The target is a DUF1488 family protein from Caballeronia, possibly a single domain of it: MSADQRGVTFVLASKYGSVECTILRATLEACFWLPPNADDAKTLKIFHDGADRIQAIALRKLLAHPAARLELTTADFLRG

The starting binder is a nanobody of 123 residues: QVKLEESGGGSVQAGGSLRLSCAASGHIDSSYIMGWFRQVPGKEREGVARIRIGGILFWYADSVRDRFTISQDNAKNTVYLQMNSLKLEDTAIYYCTLSPRGRGPGGPDLEVWGQGTQVTVSS

Modelled complex:
């Protein structure tokens, strides 16, 4: 699986530097309609289709809680 | 319709580097995602790297994340793939892709593909 079993890892480039982010598989399932046991191709399609929302939430979380690494959970998407 | 033209492929020894380029022949803007897929003959294609044009989110396959860097030159409608520390397993045909940004589940995967460029890594 090109996406690992935990989720999809991506890089967010900000004016404060690059941050490695992971959106958890459970988050994709709950918030982005990823089917259970979806293969890598489907998982990456769902991730890329939702990239604008994922980017916005990741940036908001990074600005509130600066870190070198960031995980995106379902809680991050429940606040909208 | 936008056409994509890849260049920069070739043969290299393991541990070496190559830089792929993909020039788009039409106007592109922040409504598009560009990136790279690769295919080993007899296997399904796999995504390598993707970027939203003008965006700050960069995606990489796990196997290449620490070795490959995707970048863009908006003035030239071109994206690049810098491939460092190449391994035998990186041998494949590399395709540049361009697609509209997704709107939700079931949106289109990809709309435009380049002709492909061969990357061969030898020991």

The site spans a target strand around T9 to A13 and a helical face from L44 to L59. The binder's CDR2 pairs with the strand through backbone hydrogen bonds and sets I56, L57 and W59 against a largely nonpolar surface. Binder R52 and R101 form salt bridges with target D52, and binder R65 forms one with target E20. Numbering is sequential along each chain and follows no antibody scheme, and all mutations are in the binder. Every structure and binding effect described here is computed, not measured in a laboratory.

Trial 1 makes I56N in CDR2, where the isoleucine lies against target L12, A13 and Q55 and shares a backbone hydrogen bond with A13. Applied to the starting design, the mutation yields a looser predicted binder and is dropped. The variant has no reliable modelled position on the target. A polar amide is probably a poor match for the nonpolar surface of L12 and A13.

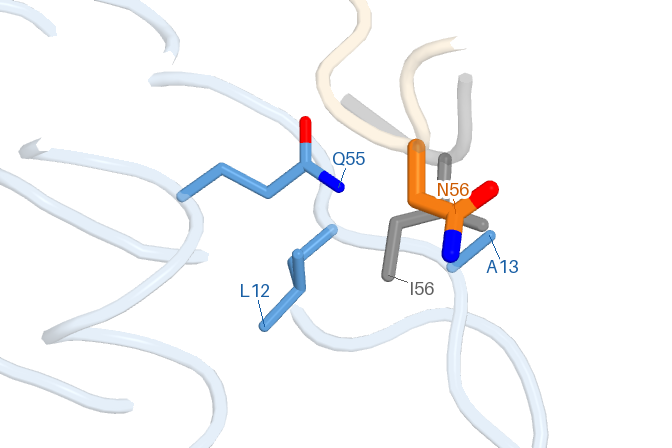
I56N beside target L12, A13 and Q55, with the old side chain in gray, the new one in orange and target residues in blue. Dashes in these pictures mark polar contacts in a single prediction; the text goes by what most predictions agree on, which may be fewer bonds.

Trial 2 makes F58M. The phenylalanine rests on target V11 and A13, and its backbone hydrogen-bonds to V11. On this prediction, the mutation would make binding stronger, and the variant becomes the best design so far. Methionine keeps the same contacts, and neighbouring binder L57 now reaches target L12. A flexible nonpolar chain may let the paired strands settle together more easily than a rigid ring does.

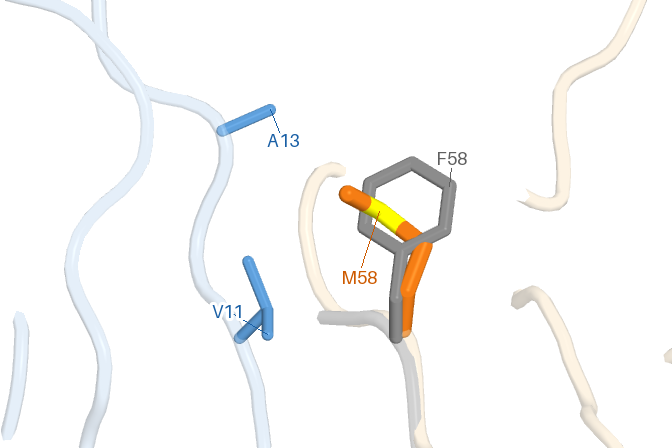
F58M with target V11 and A13.

Trial 3 combines R52A, L57G and G102L. R52 meets target A51 and pairs with D52, L57 sits among target F10, L12, F47 and Q55, and G102 in CDR3 grazes target D49. Once these mutations are made, the binder is expected to grip far more loosely than the best design so far, and they are discarded. No dependable binding arrangement emerges. Removing both a salt bridge and a nonpolar anchor could explain this, although the effects cannot be separated.

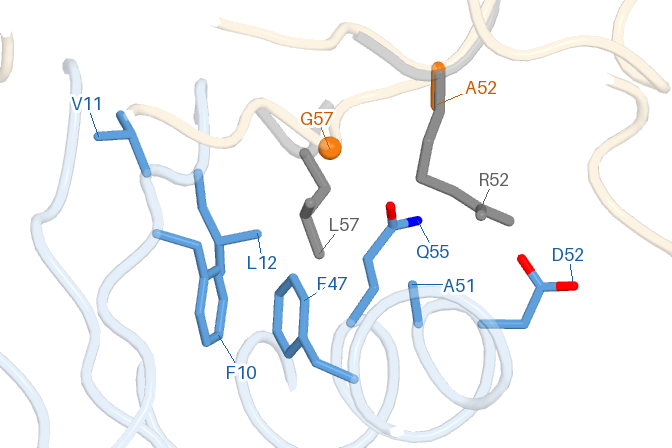
L57G and R52A, overlaid on the earlier design's pose, with target F10, L12, F47, A51, D52 and Q55.

Trial 4 makes L57F alone, replacing the leucine that contacts target F10, L12, F47 and Q55. Owing to this mutation, the modelled complex weakens, so leucine stays. The ring keeps those partners and adds target A51, but binder I56 loses touch with target Q55. The larger, flatter side chain may fit only by displacing its neighbour.

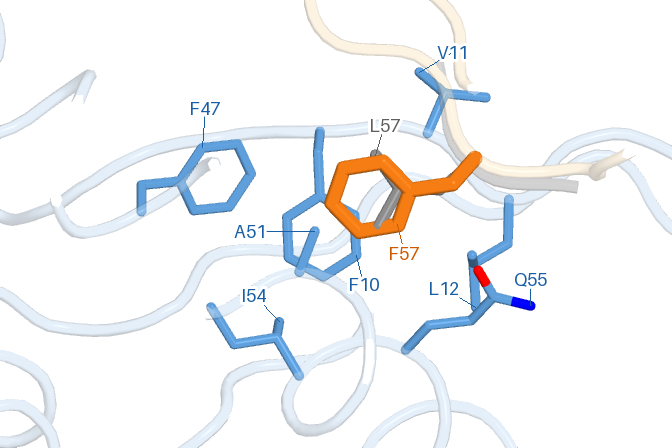
L57F among target F10, L12, F47, A51, I54 and Q55.

Trial 5 makes I56V. In the best design so far, I56 touches target L12, A13, Q55 and L59 and hydrogen-bonds to the A13 backbone. The variant's predicted affinity roughly matches that design's, and the mutation is not adopted. Valine gives up L12, keeps the other contacts and adds a backbone hydrogen bond to Q55. Set beside I56N, this suggests that a branched nonpolar side chain matters more here than its exact length.

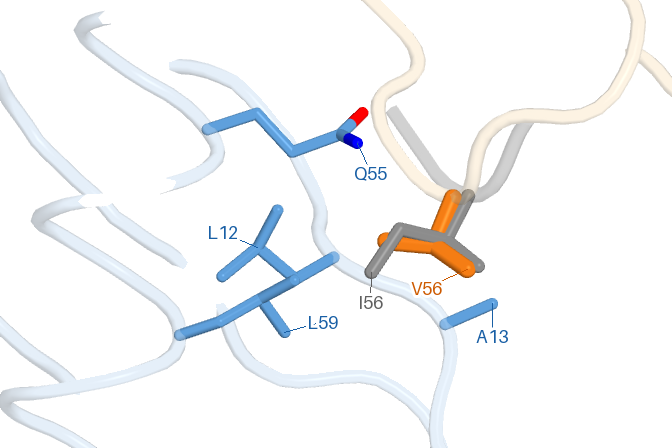
I56V with target L12, A13, Q55 and L59.

Trial 6 combines R52K, L57E and G102P, altering the salt bridge to target D52, the leucine beside target F10 and F47, and the glycine near target D49. When they are applied, contact with the target should weaken greatly, and none is kept. The model cannot place the variant with confidence. Lysine preserves the positive charge, so the likelier cost is burying a glutamate among nonpolar residues, though proline may also distort CDR3.

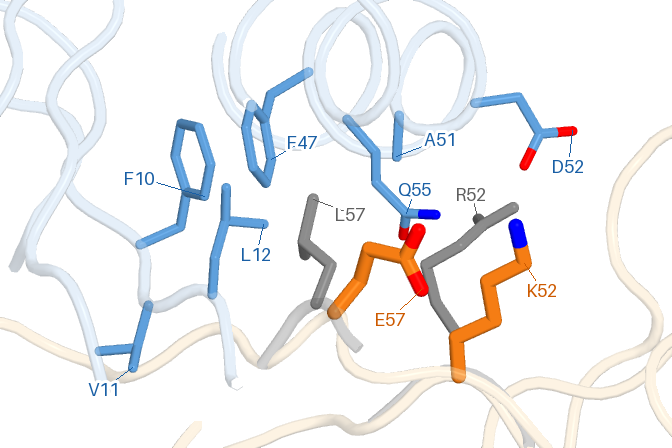
L57E and R52K, overlaid on the earlier design's pose, with target F10, L12, F47, A51, D52 and Q55.

Trial 7 combines R52Y, L57Y and G104L. R52 pairs with target D52, L57 occupies the pocket by target F10 and F47, and the G104 backbone hydrogen-bonds to target D49. The set yields a much looser predicted binder and is rejected. How it would dock is uncertain. Tyrosine at 57 adds a hydroxyl to a ring that was already unfavourable there, but the other mutations may contribute.

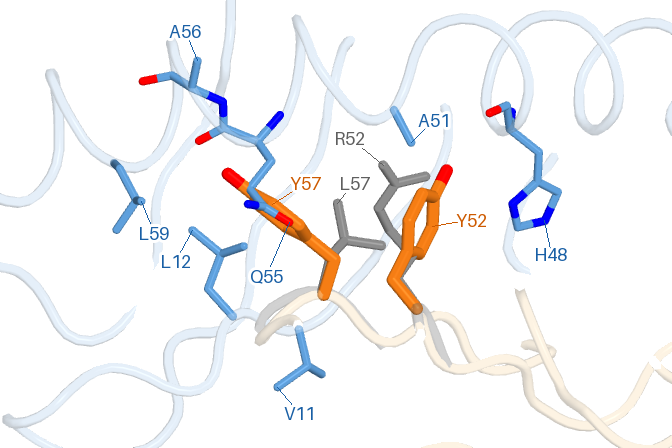
L57Y and R52Y, overlaid on the earlier design's pose, with target V11, L12, H48, A51, Q55 and L59.

Trial 8 combines R52F, I56P and R103I. R52 contacts target A51 and D52, I56 spans target L12, A13, Q55 and L59, and R103 brushes target D49. On this prediction, the mutations would make binding weaker, so they are left out. F52 lies against H48 and A51 with no salt bridge, P56 keeps only Q55 and the backbone bond to A13, and I103 still just reaches D49. Binder W59 also loses target F47 and H48, suggesting that CDR2 as a whole sits less snugly.

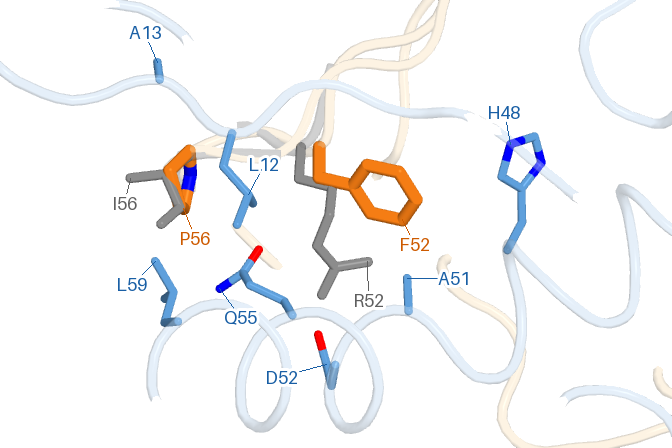
I56P and R52F with target L12, A13, H48, A51, D52, Q55 and L59.

Trial 9 combines L57H, R101F and R103Y. L57 fills its nonpolar pocket, R101 forms a salt bridge with target D52, and R103 skims target D49. With these mutations, the binder is expected to hold the target far more loosely than the best design so far, which stands. No trustworthy complex is obtained. A polar ring in the pocket and the loss of positive charge near the aspartates are both plausible causes.

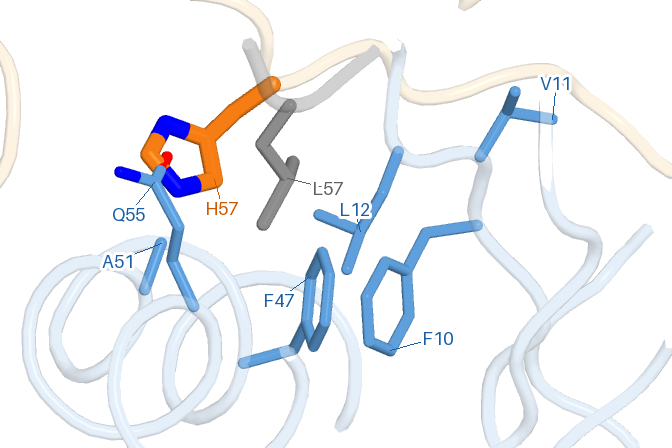
L57H, overlaid on the earlier design's pose, with target F10, V11, L12, F47, A51 and Q55.

Trial 10 combines L57F, W59Y and G107Y. L57 contacts target F10, L12, F47 and Q55, W59 lies against target L44, F47 and H48, and G107 is marginally in touch with target K45. Owing to these mutations, the computed complex weakens sharply, and they are not retained. The binder's placement becomes unreliable. L57F alone was less damaging, which implicates W59Y, G107Y or the combination.

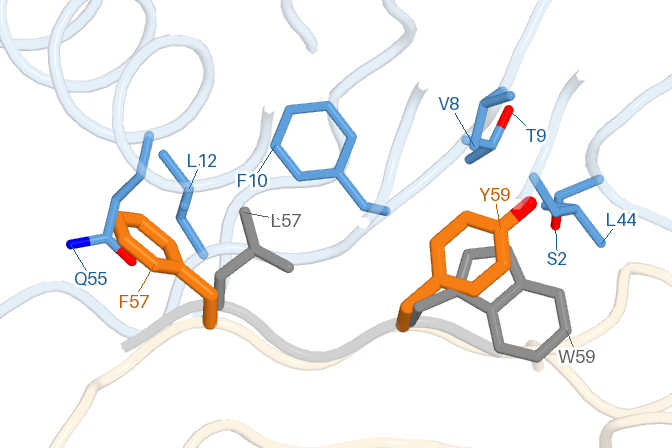
W59Y and L57F, overlaid on the earlier design's pose, with target V8, T9, F10, L12, L44 and Q55.

Trial 11 combines R50S, L57Q and P105N. R50 rests against target H48, P105 lightly touches the same histidine, and L57 sits by target F10 and F47. The variant's predicted affinity falls relative to the best design so far, and it is set aside. Its contacts cannot be assigned with confidence. Serine may be too short to cover H48 and glutamine too polar for the pocket, but neither is tested alone.

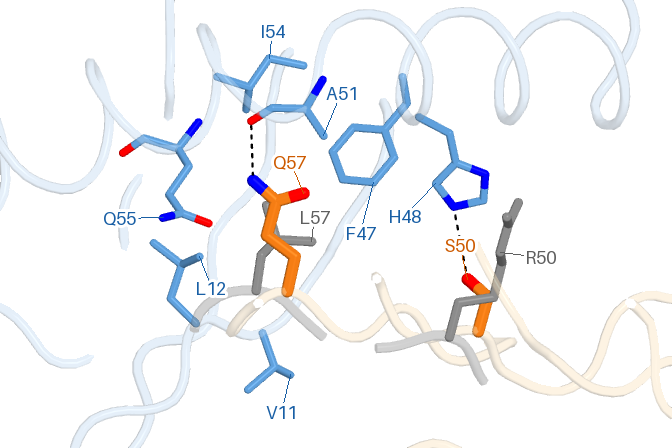
L57Q and R50S with target L12, F47, H48, A51, I54 and Q55.

Trial 12 makes L57S alone, at the leucine surrounded by target F10, L12, F47 and Q55. When it is applied, contact with the target should weaken greatly, so leucine remains. The model finds no convincing fit. A small polar side chain presumably leaves the pocket empty, and this result shows that a change at 57 is enough to undo the modelled interface.

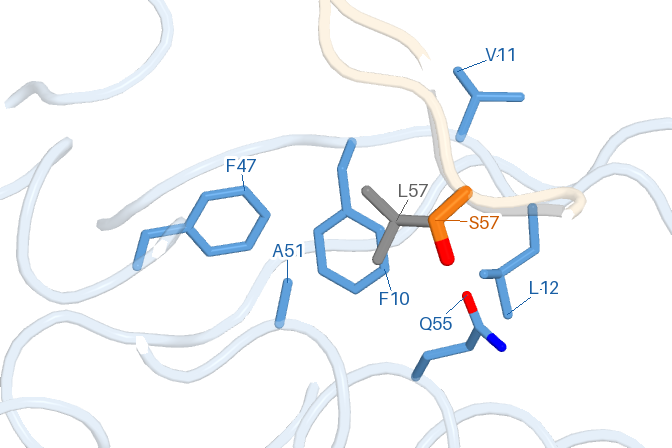
L57S, overlaid on the earlier design's pose, with target F10, V11, L12, F47, A51 and Q55.

Trial 13 combines R50L, R101H and R103A, replacing arginines that respectively cover target H48, pair with target D52 and graze target D49. The set yields a far looser predicted binder and is dropped. Its position on the target is unresolved even though binder residues 56 to 59 are unchanged. Losing so much positive charge near an acidic patch is a possible reason, but no single arginine can be blamed.

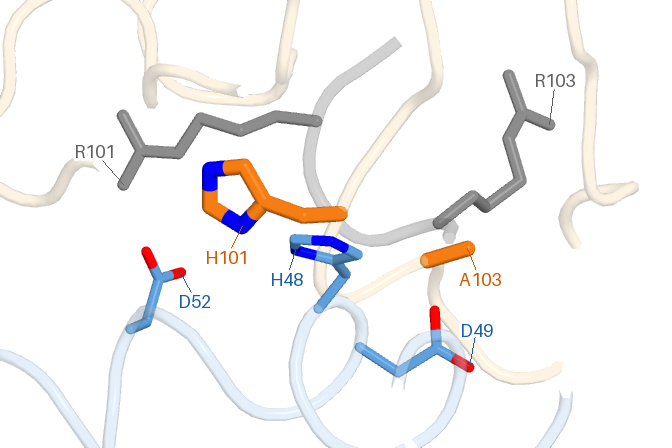
R101H and R103A with target H48, D49 and D52.

Trial 14 makes W59Y alone, where the tryptophan contacts target L44, F47 and H48. On this prediction, the mutation would make binding much weaker, and tryptophan is kept. No credible bound arrangement is found. Tyrosine's smaller ring and hydroxyl probably cover this part of the helix less well than the broad indole does. This mutation could account for much of the loss in trial 10.

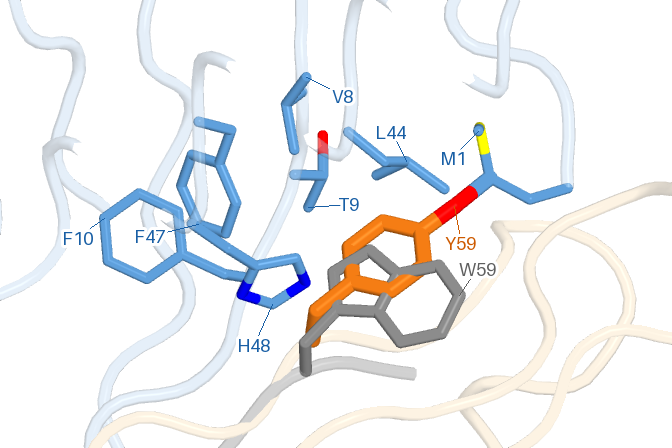
W59Y with target V8, F10, L44, F47 and H48.

Trial 15 combines R52L, I53V and I56V. R52 touches target A51 and pairs with D52, I53 has no steady target contact, and I56 meets target L12, A13, Q55 and L59. Once these mutations are made, the binder is expected to grip far more tightly, and the variant becomes the best design so far. L52 lies along A51, D52 and Q55, while V56 behaves as in trial 5. Binder L57 gains target A51 and I54, binder R101 hydrogen-bonds to the target D49 backbone, and binder D66 no longer sits close to the like-charged target E20.

Since I56V alone made little difference, the gain probably involves R52L, I53V or their interplay with it. Leucine may let CDR2 seat more closely against the helix, and the salt bridge from position 52 is evidently dispensable in this setting.

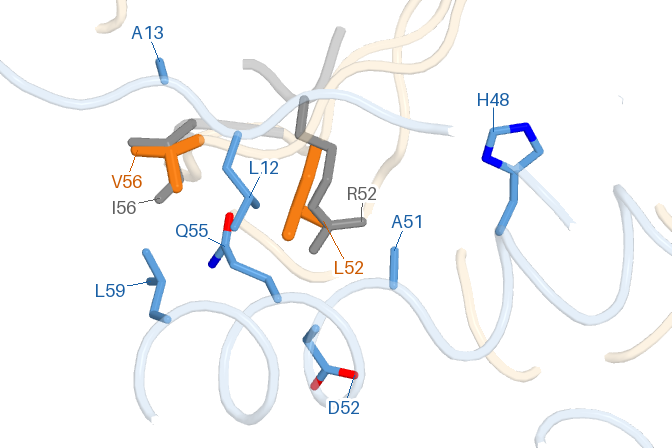
I56V and R52L with target L12, A13, A51, D52, Q55 and L59.

Trial 16 combines I28T in CDR1 with P100R and G107E in CDR3. P100 just reaches target D49, while I28 and G107 have no steady contact in the best design so far. Owing to these mutations, the modelled complex strengthens, and they are carried forward. None of the new side chains touches the target consistently. Binder L57 loses target I54, and binder R101 loses its close approach to target D52 and its hydrogen bond to D49. The contacts do not explain the gain.

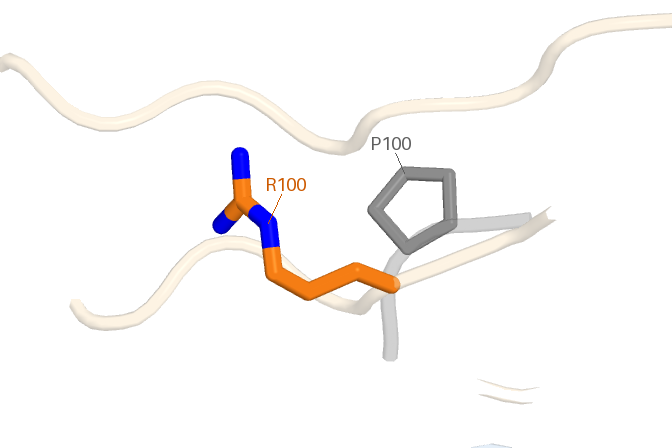
P100R, with no target residue close enough to be drawn.

The best design overall carries I28T, R52L, I53V, I56V, F58M, P100R and G107E: QVKLEESGGGSVQAGGSLRLSCAASGHTDSSYIMGWFRQVPGKEREGVARILVGGVLMWYADSVRDRFTISQDNAKNTVYLQMNSLKLEDTAIYYCTLSRRGRGPGEPDLEVWGQGTQVTVSS

It is predicted to bind far better than the starting design, and its interface is modelled with confidence.

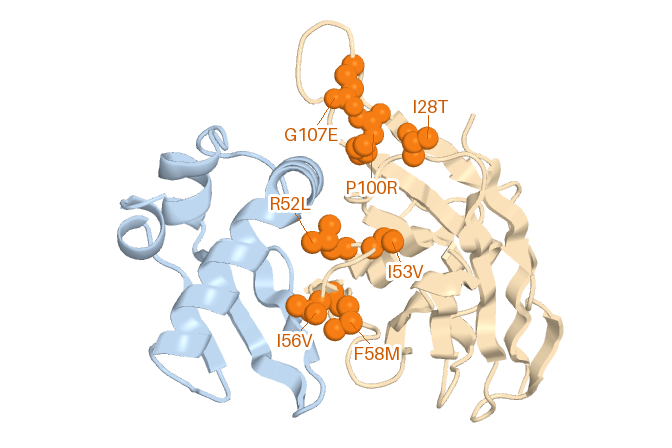
The whole final complex, with the target in pale blue, the binder in pale orange and side chains that differ from the start as orange spheres.

For this target, the predictions favor a binder whose CDR2 pairs with the backbone at target V11 and A13 and presents well-fitted nonpolar side chains. The clearest preferences are leucine at binder 57, in the pocket by target F10, L12 and F47, and tryptophan at 59, against target L44, F47 and H48. Position 56 suits valine or isoleucine, and 58 does better with methionine than phenylalanine. Leucine at 52 belongs to the most favourable set of mutations, though it is never tested alone.

Around this core, the final model places binder I33 and R50 against target H48 and binder R101 against target D49. Binder S31 hydrogen-bonds to target D52, binder Y60 and D62 hydrogen-bond to target S2, and binder R65 keeps its salt bridge with target E20. The predictions argue against asparagine at 56, small polar or aromatic residues at 57, tyrosine at 59, and removing the arginines at 50, 101 and 103 together.